# Fitting a nanobody to a DUF296 protein

Exposed β-strands pose a mixed chemical problem for a binder. Nonpolar side chains lie among charged ones and backbone polar groups, and any polar group that loses its water needs a new partner. The target here, a DUF296 domain-containing protein from an Acidobacteriota bacterium, presented such a surface, bordered by loops and a helix. All structures and all effects on binding described below came from computation, not experiment.

Target sequence: MKSQTFPQHRDHLLVLNPNDEFFACLTEFAKKTGIEGARFAAIGAFESSTVAYWNRETRQYENMEVSEQVEVASLSGSIGRSGDDVKIHAHAVLDRRYGSAIGGHLVRGVVYPTLEIFVVDYGTRLTRRMDDKTGLWLLDL

Starting nanobody: QVQLQESGGGLVQAGGSLRLSCAASGSVFSNAIWTWYRQAPGKQREWVATMFSDGSTLYASSVEGRFTLSRDNAKNTVYLQMNSLKPEDTAVYYCNLIQNLEHYWGQGTQVTVSS

Backbone model:
Amino acid sequence: MKSQTFPQHRDHLLVLNPNDEFFACLTEFAKKTGIEGARFAAIGAFESSTVAYWNRETRQYENMEVSEQVEVASLSGSIGRSGDDVKIHAHAVLDRRYGSAIGGHLVRGVVYPTLEIFVVDYGTRLTRRMDDKTGLWLLDL
Amino acid sequence: QVQLQESGGGLVQAGGSLRLSCAASGSVFSNAIWTWYRQAPGKQREWVATMFSDGSTLYASSVEGRFTLSRDNAKNTVYLQMNSLKPEDTAVYYCNLIQNLEHYWGQGTQVTVSS
């Protein structure tokens, strides 16, 4: 187990509009605001999205395309850095028409009509480093 | 380690056409997703079009029927054919590649549509 304590934080609220994309908007916000370590949660809807499953045998993500309107029942994750690059790690549960759900690592999400993103900015860098054994960008505490 | 380079932007009269290119240097994986975004002055980046790993495409409603994605796998390049251009299409166009949850961005190419 590894841990880190944050003494202070700032809260931000982003409201995304139709045709905004989750990662593009959150990345731009993180760069403009100077966020180097944060957590977030979001609620809203996507008109188009992709989730993925990590297949440890192939060491690749398997994409699952969601070409229909969904409710974003759960979307949470963290913002960190690798050098100057913003690293967003997000998981989502997306509710389809009639209530069935699909979830996984969020790969992309195009918003319609809105997404509310609540961000807790720790004011400290969360570093992500490539782990050669898994091929994944892991938090380096 | 993927670097993206956009090209093909420029000044064009309304109703005209441009073809943008985005070339990747480095390894492009079989699960790669290519996306074009655009950003007008003072606005946030907005989604334009996506090409999924199986070659299928999806377009924002504002460009559907006017813009067409294609790719050349041998050159690791995607193209955005933009027809019937409007002044509202004026923006910096950015290429994005997603593979294994990693997002790669180009530096952008300016498209200006005069009335």

Residues are numbered sequentially along each chain, not by an antibody convention. Each trial was compared with the template, the best design up to that point.

At the start, the binder's CDR1 and CDR2 loops lay against target residues Y61, N63, E65 and R108, while CDR3 reached F23, Y61, K87, H105, V107 and W137. The framework also took part, notably around target N19, E21 and A24.

## Trial 1: N31M

N31M, in CDR1, was predicted to leave binding about the same. The asparagine had hydrogen-bonded to the backbone of target Y61. Methionine gave up that bond and rested against target Q60, while its own backbone kept a hydrogen bond to target N63. The exchange appeared roughly even, and the template retained N31.

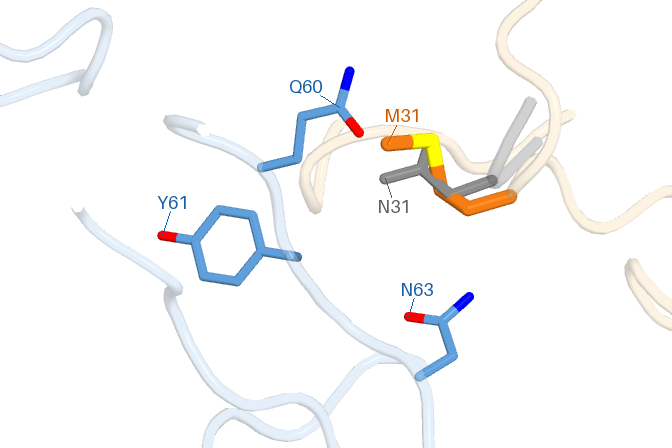
N31M is shown with the old side chain in gray, the new one in orange and target Q60, Y61 and N63 in blue. Only one of the repeated predictions is pictured each time, with dashes for its possible hydrogen bonds; a bond that most other predictions lack is treated as absent in the text.

## Trial 2: L101F

With L101F in CDR3, the nanobody was predicted to bind worse. Leucine had nestled among target Y61, H105 and V107, whereas phenylalanine could not be placed reliably. That left the cause uncertain, and the change was dropped.

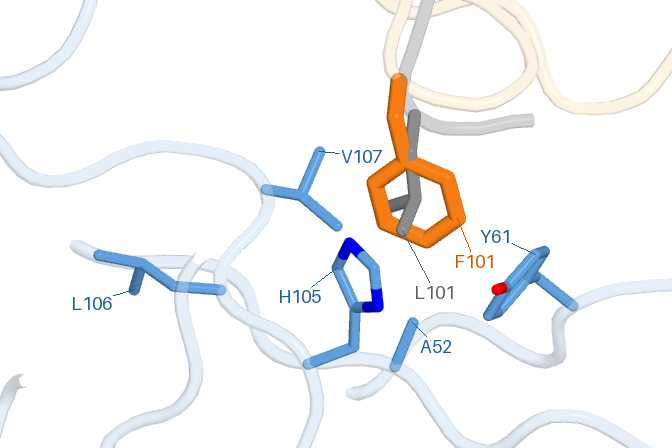
L101F is shown with target Y61, H105 and V107.

## Trial 3: L101Y

L101Y made no appreciable difference to predicted binding. Tyrosine touched target Y61 and H105 but lost leucine's contact with V107, and binder E102 lost its hydrogen bond to target W137. Since this ring was tolerated, bulk alone seemed unlikely to explain the phenylalanine result. Leucine stayed.

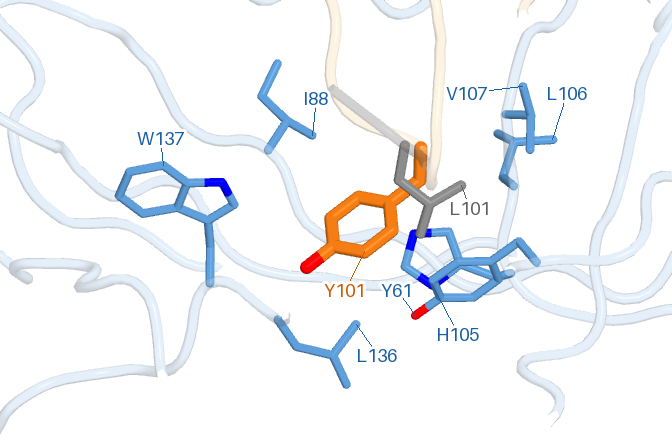
L101Y is shown among target Y61, H105, V107 and W137.

## Trial 4: F52M/N100Q

Together, F52M/N100Q were predicted to strengthen binding. In CDR2, methionine lay against target E65 and R108, as phenylalanine had. In CDR3, glutamine preserved asparagine's contact with target Y61 and the hydrogen bond to its backbone, and also reached target Q60, plausibly through its extra methylene group.

Elsewhere, binder F29, I33 and W47 gained packing against target Q60, T50 and N19, respectively, while binder I98 left target V107. Neither change could be credited alone, and both entered the template.

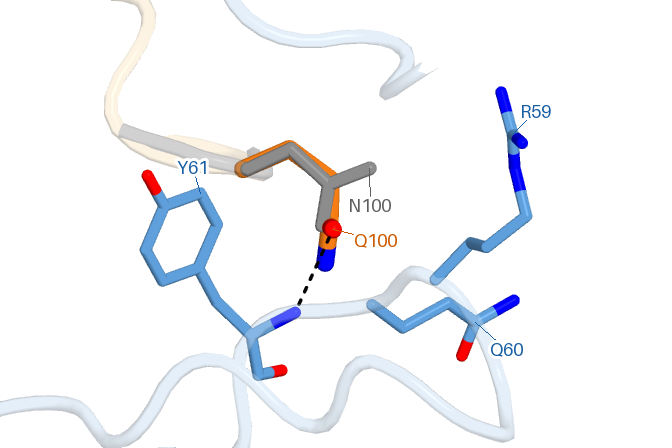
N100Q is shown beside target R59, Q60 and Y61.

## Trial 5: L58K

The CDR2 variant L58K was predicted to bind better. Leucine had only grazed target S48. Lysine packed against it and hydrogen-bonded to the backbones of target E47 and S67. A long chain ending in an ammonium group probably suited this spot because it could both pack and donate to carbonyl oxygens.

Binder W47 also gained a backbone-to-backbone hydrogen bond with target N19, and binder I98 returned to target V107, although binder Y37 parted from target A24. K58 was carried forward.

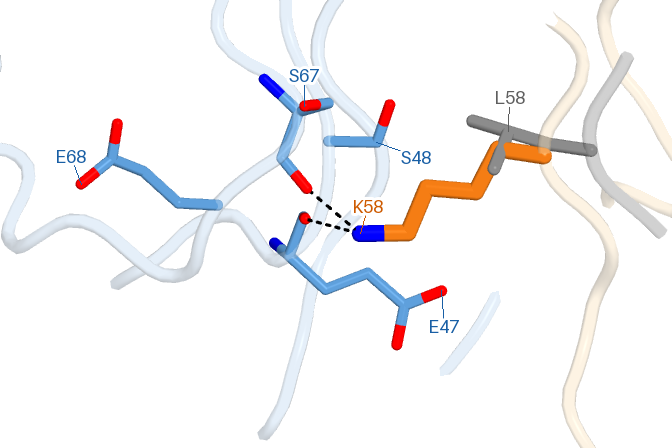
L58K is shown near target E47, S48 and S67.

## Trial 6: S53N

S53N, also in CDR2, was predicted to weaken binding greatly. Serine had fitted against target N63 and hydrogen-bonded to both N63 and E65, with a further bond from its backbone to E65. Asparagine made only glancing contact with either. Although polar, it probably held its bonding groups too far out for this close approach. The template kept serine.

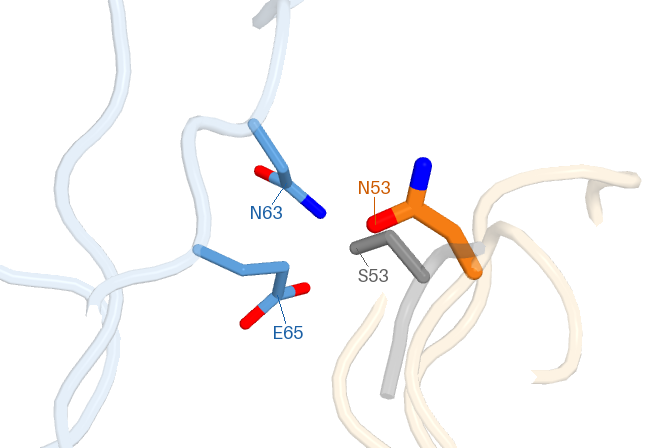
S53N is shown with target N63 and E65.

## Trial 7: F29L/S53D

The double variant F29L/S53D was predicted to bind worse. In CDR1, phenylalanine had by now only brushed target Q60, and leucine found no lasting partner. Aspartate at binder position 53 kept a hydrogen bond to target N63 but lost those to E65, as might be expected between two carboxylates.

Binder I33 lost target T50, and binder K58 lost target E47 and S48, while the backbone of binder W47 gained a bond to target N19. The contacts cast suspicion on S53D, but this trial did not isolate it. Neither change was kept.

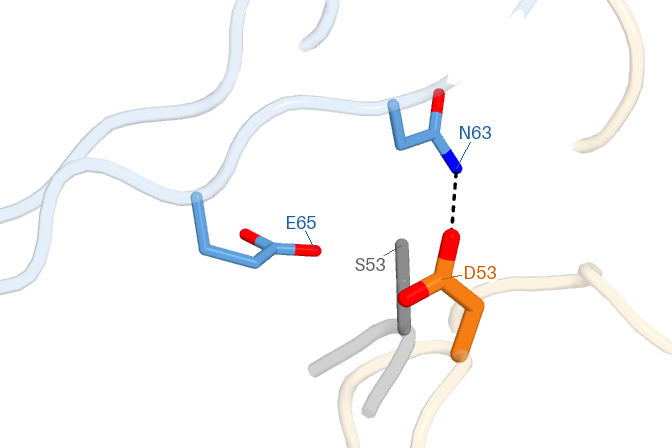
S53D is shown beside target N63 and E65.

## Trial 8: K58S

Shortening the side chain through K58S was predicted to weaken binding. Serine made no stable contact, forfeiting lysine's bonds to the backbones of target E47 and S67 and its packing against S48. New contacts from binder I33 to target R108 and binder Y37 to target A24 did not compensate. The position apparently needed reach as well as polarity, and lysine remained.

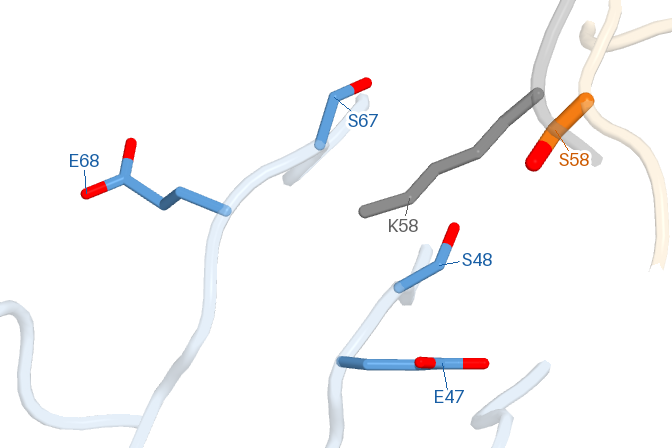
K58S is shown with target E47, S48 and S67.

## Trial 9: E102M

E102M, in CDR3, gave a design predicted to bind worse. Glutamate had formed a salt bridge with target K87 and a hydrogen bond with target W137. Methionine retained only the packing against W137, suggesting that the carboxylate mattered beyond the space it filled. Target R108 also exchanged its contact with binder M52 for one with binder I98. The template was unchanged.

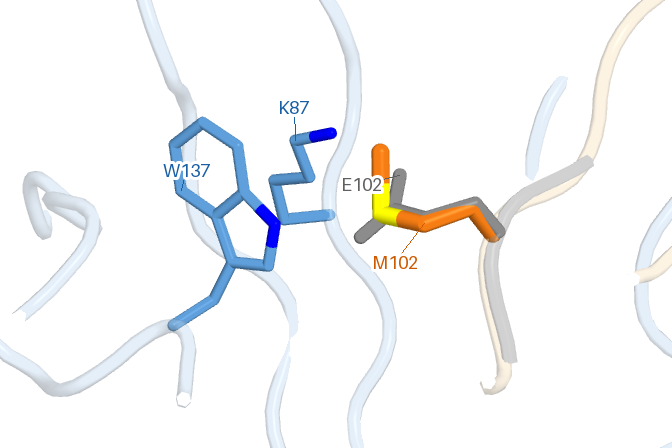
E102M is shown near target K87 and W137.

## Trial 10: I33T/L101N

I33T/L101N was predicted to weaken binding sharply. In CDR1, isoleucine had leaned on target T50, whereas threonine merely skimmed target N63, E65 and R108. In CDR3, asparagine still met target Y61 and H105 and added a hydrogen bond to H105, but lost V107. Binder Y37 regained target A24.

Both changes replaced nonpolar surface with polar groups, a plausible cost that could not be apportioned between them. Both were discarded.

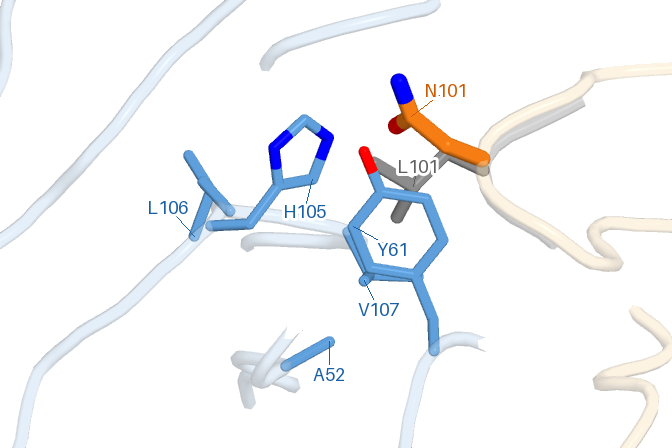
L101N is shown among target Y61, H105 and V107.

## Trial 11: H103R

The CDR3 change H103R was predicted to strengthen binding. In the template, histidine lay against target F23 and hydrogen-bonded to the backbone of target V107, and arginine did the same. Binder E102 meanwhile lost its packing against target W137. These contacts did not explain the gain. R103 joined the template.

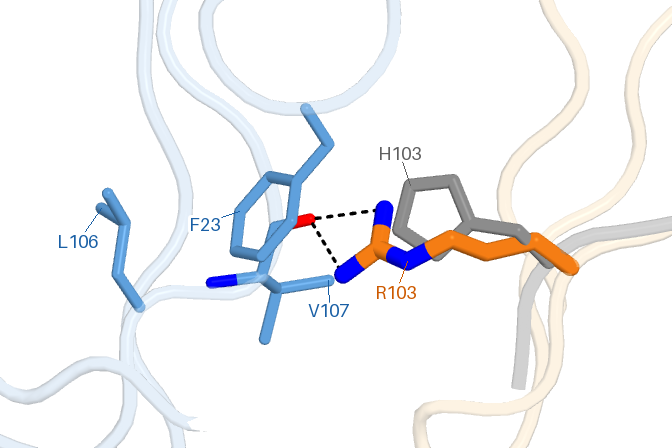
H103R is shown with target F23, L106 and V107.

## Trial 12: S53D

On its own, S53D was predicted to weaken binding. Aspartate touched and hydrogen-bonded to target N63, but replaced serine's bonds to target E65 with a negative charge close to that carboxylate. Repulsion and the loss of a donor probably both contributed, though the result with neutral asparagine suggested that size mattered too.

Binder M52 lost contact with target S67, while binder N31 gained a bond to the backbone of target Y61 and binder Y37 met target A24. Serine was retained.

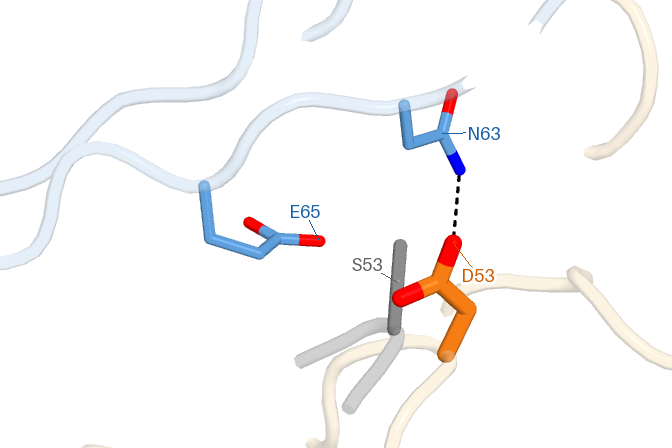
S53D is shown with target N63 and E65.

## Trial 13: K58Q/R103L

With K58Q/R103L, the nanobody was predicted to bind far worse. Glutamine hydrogen-bonded to target S48 and the backbone of S67 and packed against S67, but lacked lysine's bond to the E47 backbone. Leucine scarcely reached target F23 and could not replace arginine's bond to the backbone of target V107. Binder I98 also lost V107.

Each change thus removed a bond to the target's main chain, and their separate costs were unknown. Neither was adopted.

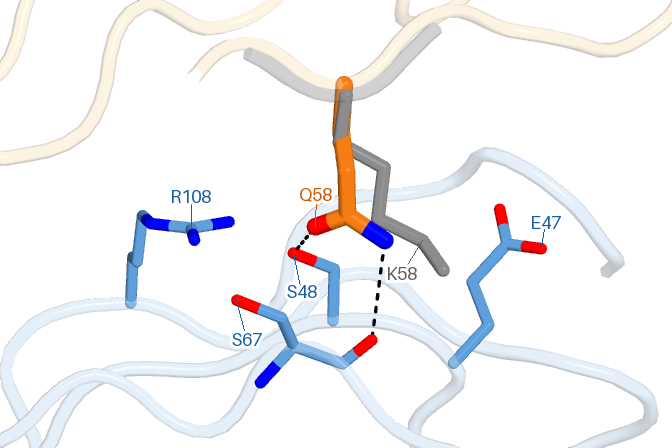
K58Q is shown near target E47, S48, S67 and R108.

## Trial 14: M52L

M52L was predicted to weaken binding. Methionine had stretched across target E65, S67 and R108, and leucine missed S67. Binder S53 and K58 lost their packing against target N63 and S48, respectively, and binder W47 lost its backbone bond to target N19, although binder Y37 gained target A24. A branched side chain may have followed this surface less readily than flexible methionine, which stayed.

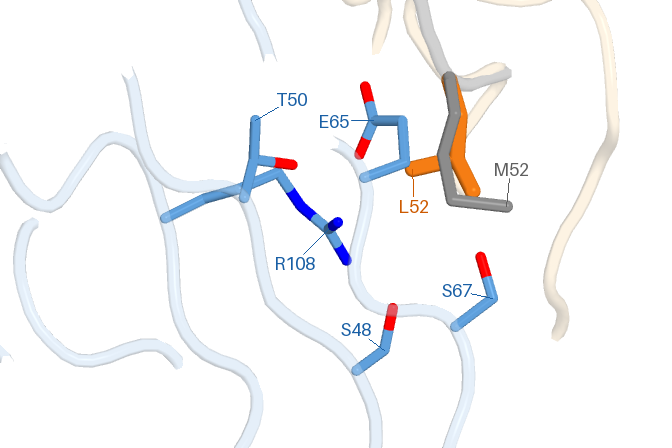
M52L is shown beside target E65, S67 and R108.

## Trial 15: I98F

The CDR3 variant I98F was predicted to bind much worse. Isoleucine had sat against target V107, but no dependable placement emerged for phenylalanine. Crowding by the ring was possible, though there were no contacts to confirm it. The change was not kept.

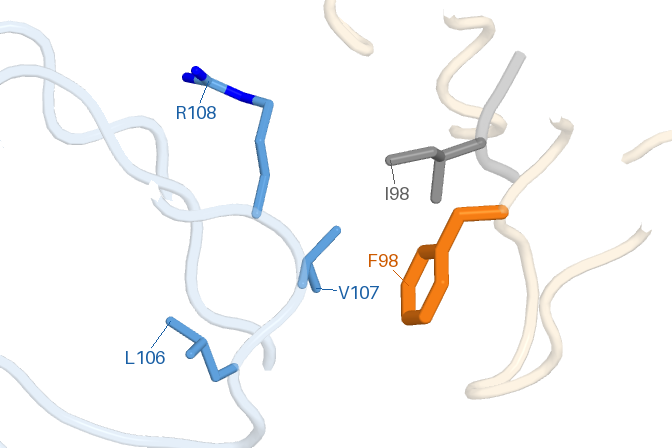
I98F is shown with target L106, V107 and R108.

## The final design: F52M/L58K/N100Q/H103R

The best design combined the changes from trials 4, 5 and 11. It was predicted to bind far better than the starting nanobody, and its interface was modelled with confidence.

Final sequence: QVQLQESGGGLVQAGGSLRLSCAASGSVFSNAIWTWYRQAPGKQREWVATMMSDGSTKYASSVEGRFTLSRDNAKNTVYLQMNSLKPEDTAVYYCNLIQQLERYWGQGTQVTVSS

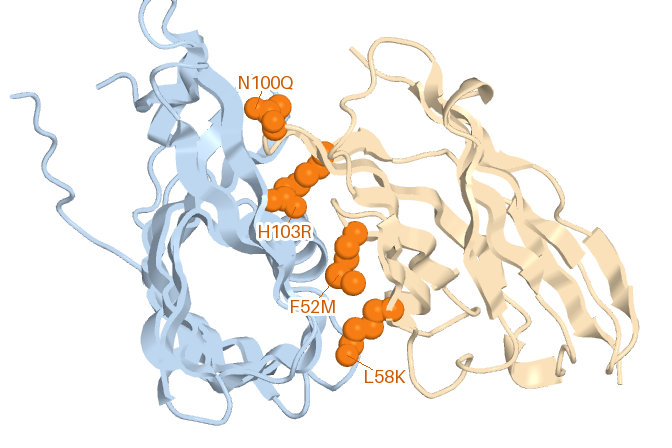
The final complex is shown with the target in pale blue, the binder in pale orange and the side chains of F52M/L58K/N100Q/H103R as orange spheres.

The predictions favored a CDR3 that combined packing with well-placed polar groups. Aliphatic I98 and L101 covered target V107, acidic E102 paired with target K87 and W137, and the long donors Q100 and R103 reached the backbones of target Y61 and V107. In CDR2, they favored flexible methionine at 52, a small hydroxyl at 53 beside target N63 and E65, and lysine at 58 to reach the backbones of target E47 and S67. Framework residues Y37, W47 and W105 supplied further contacts but were never varied.

The predictions argued against asparagine or aspartate at binder position 53, serine at 58, leucine at 52, methionine in place of the acid at 102, and phenylalanine at 98 or 101, although tyrosine was tolerated at 101. The pairs I33T/L101N and K58Q/R103L were strongly disfavored. Overall, the modelled site preferred a binder that preserved its nonpolar packing and carried each polar group on a side chain long enough, or short enough, to meet its partner.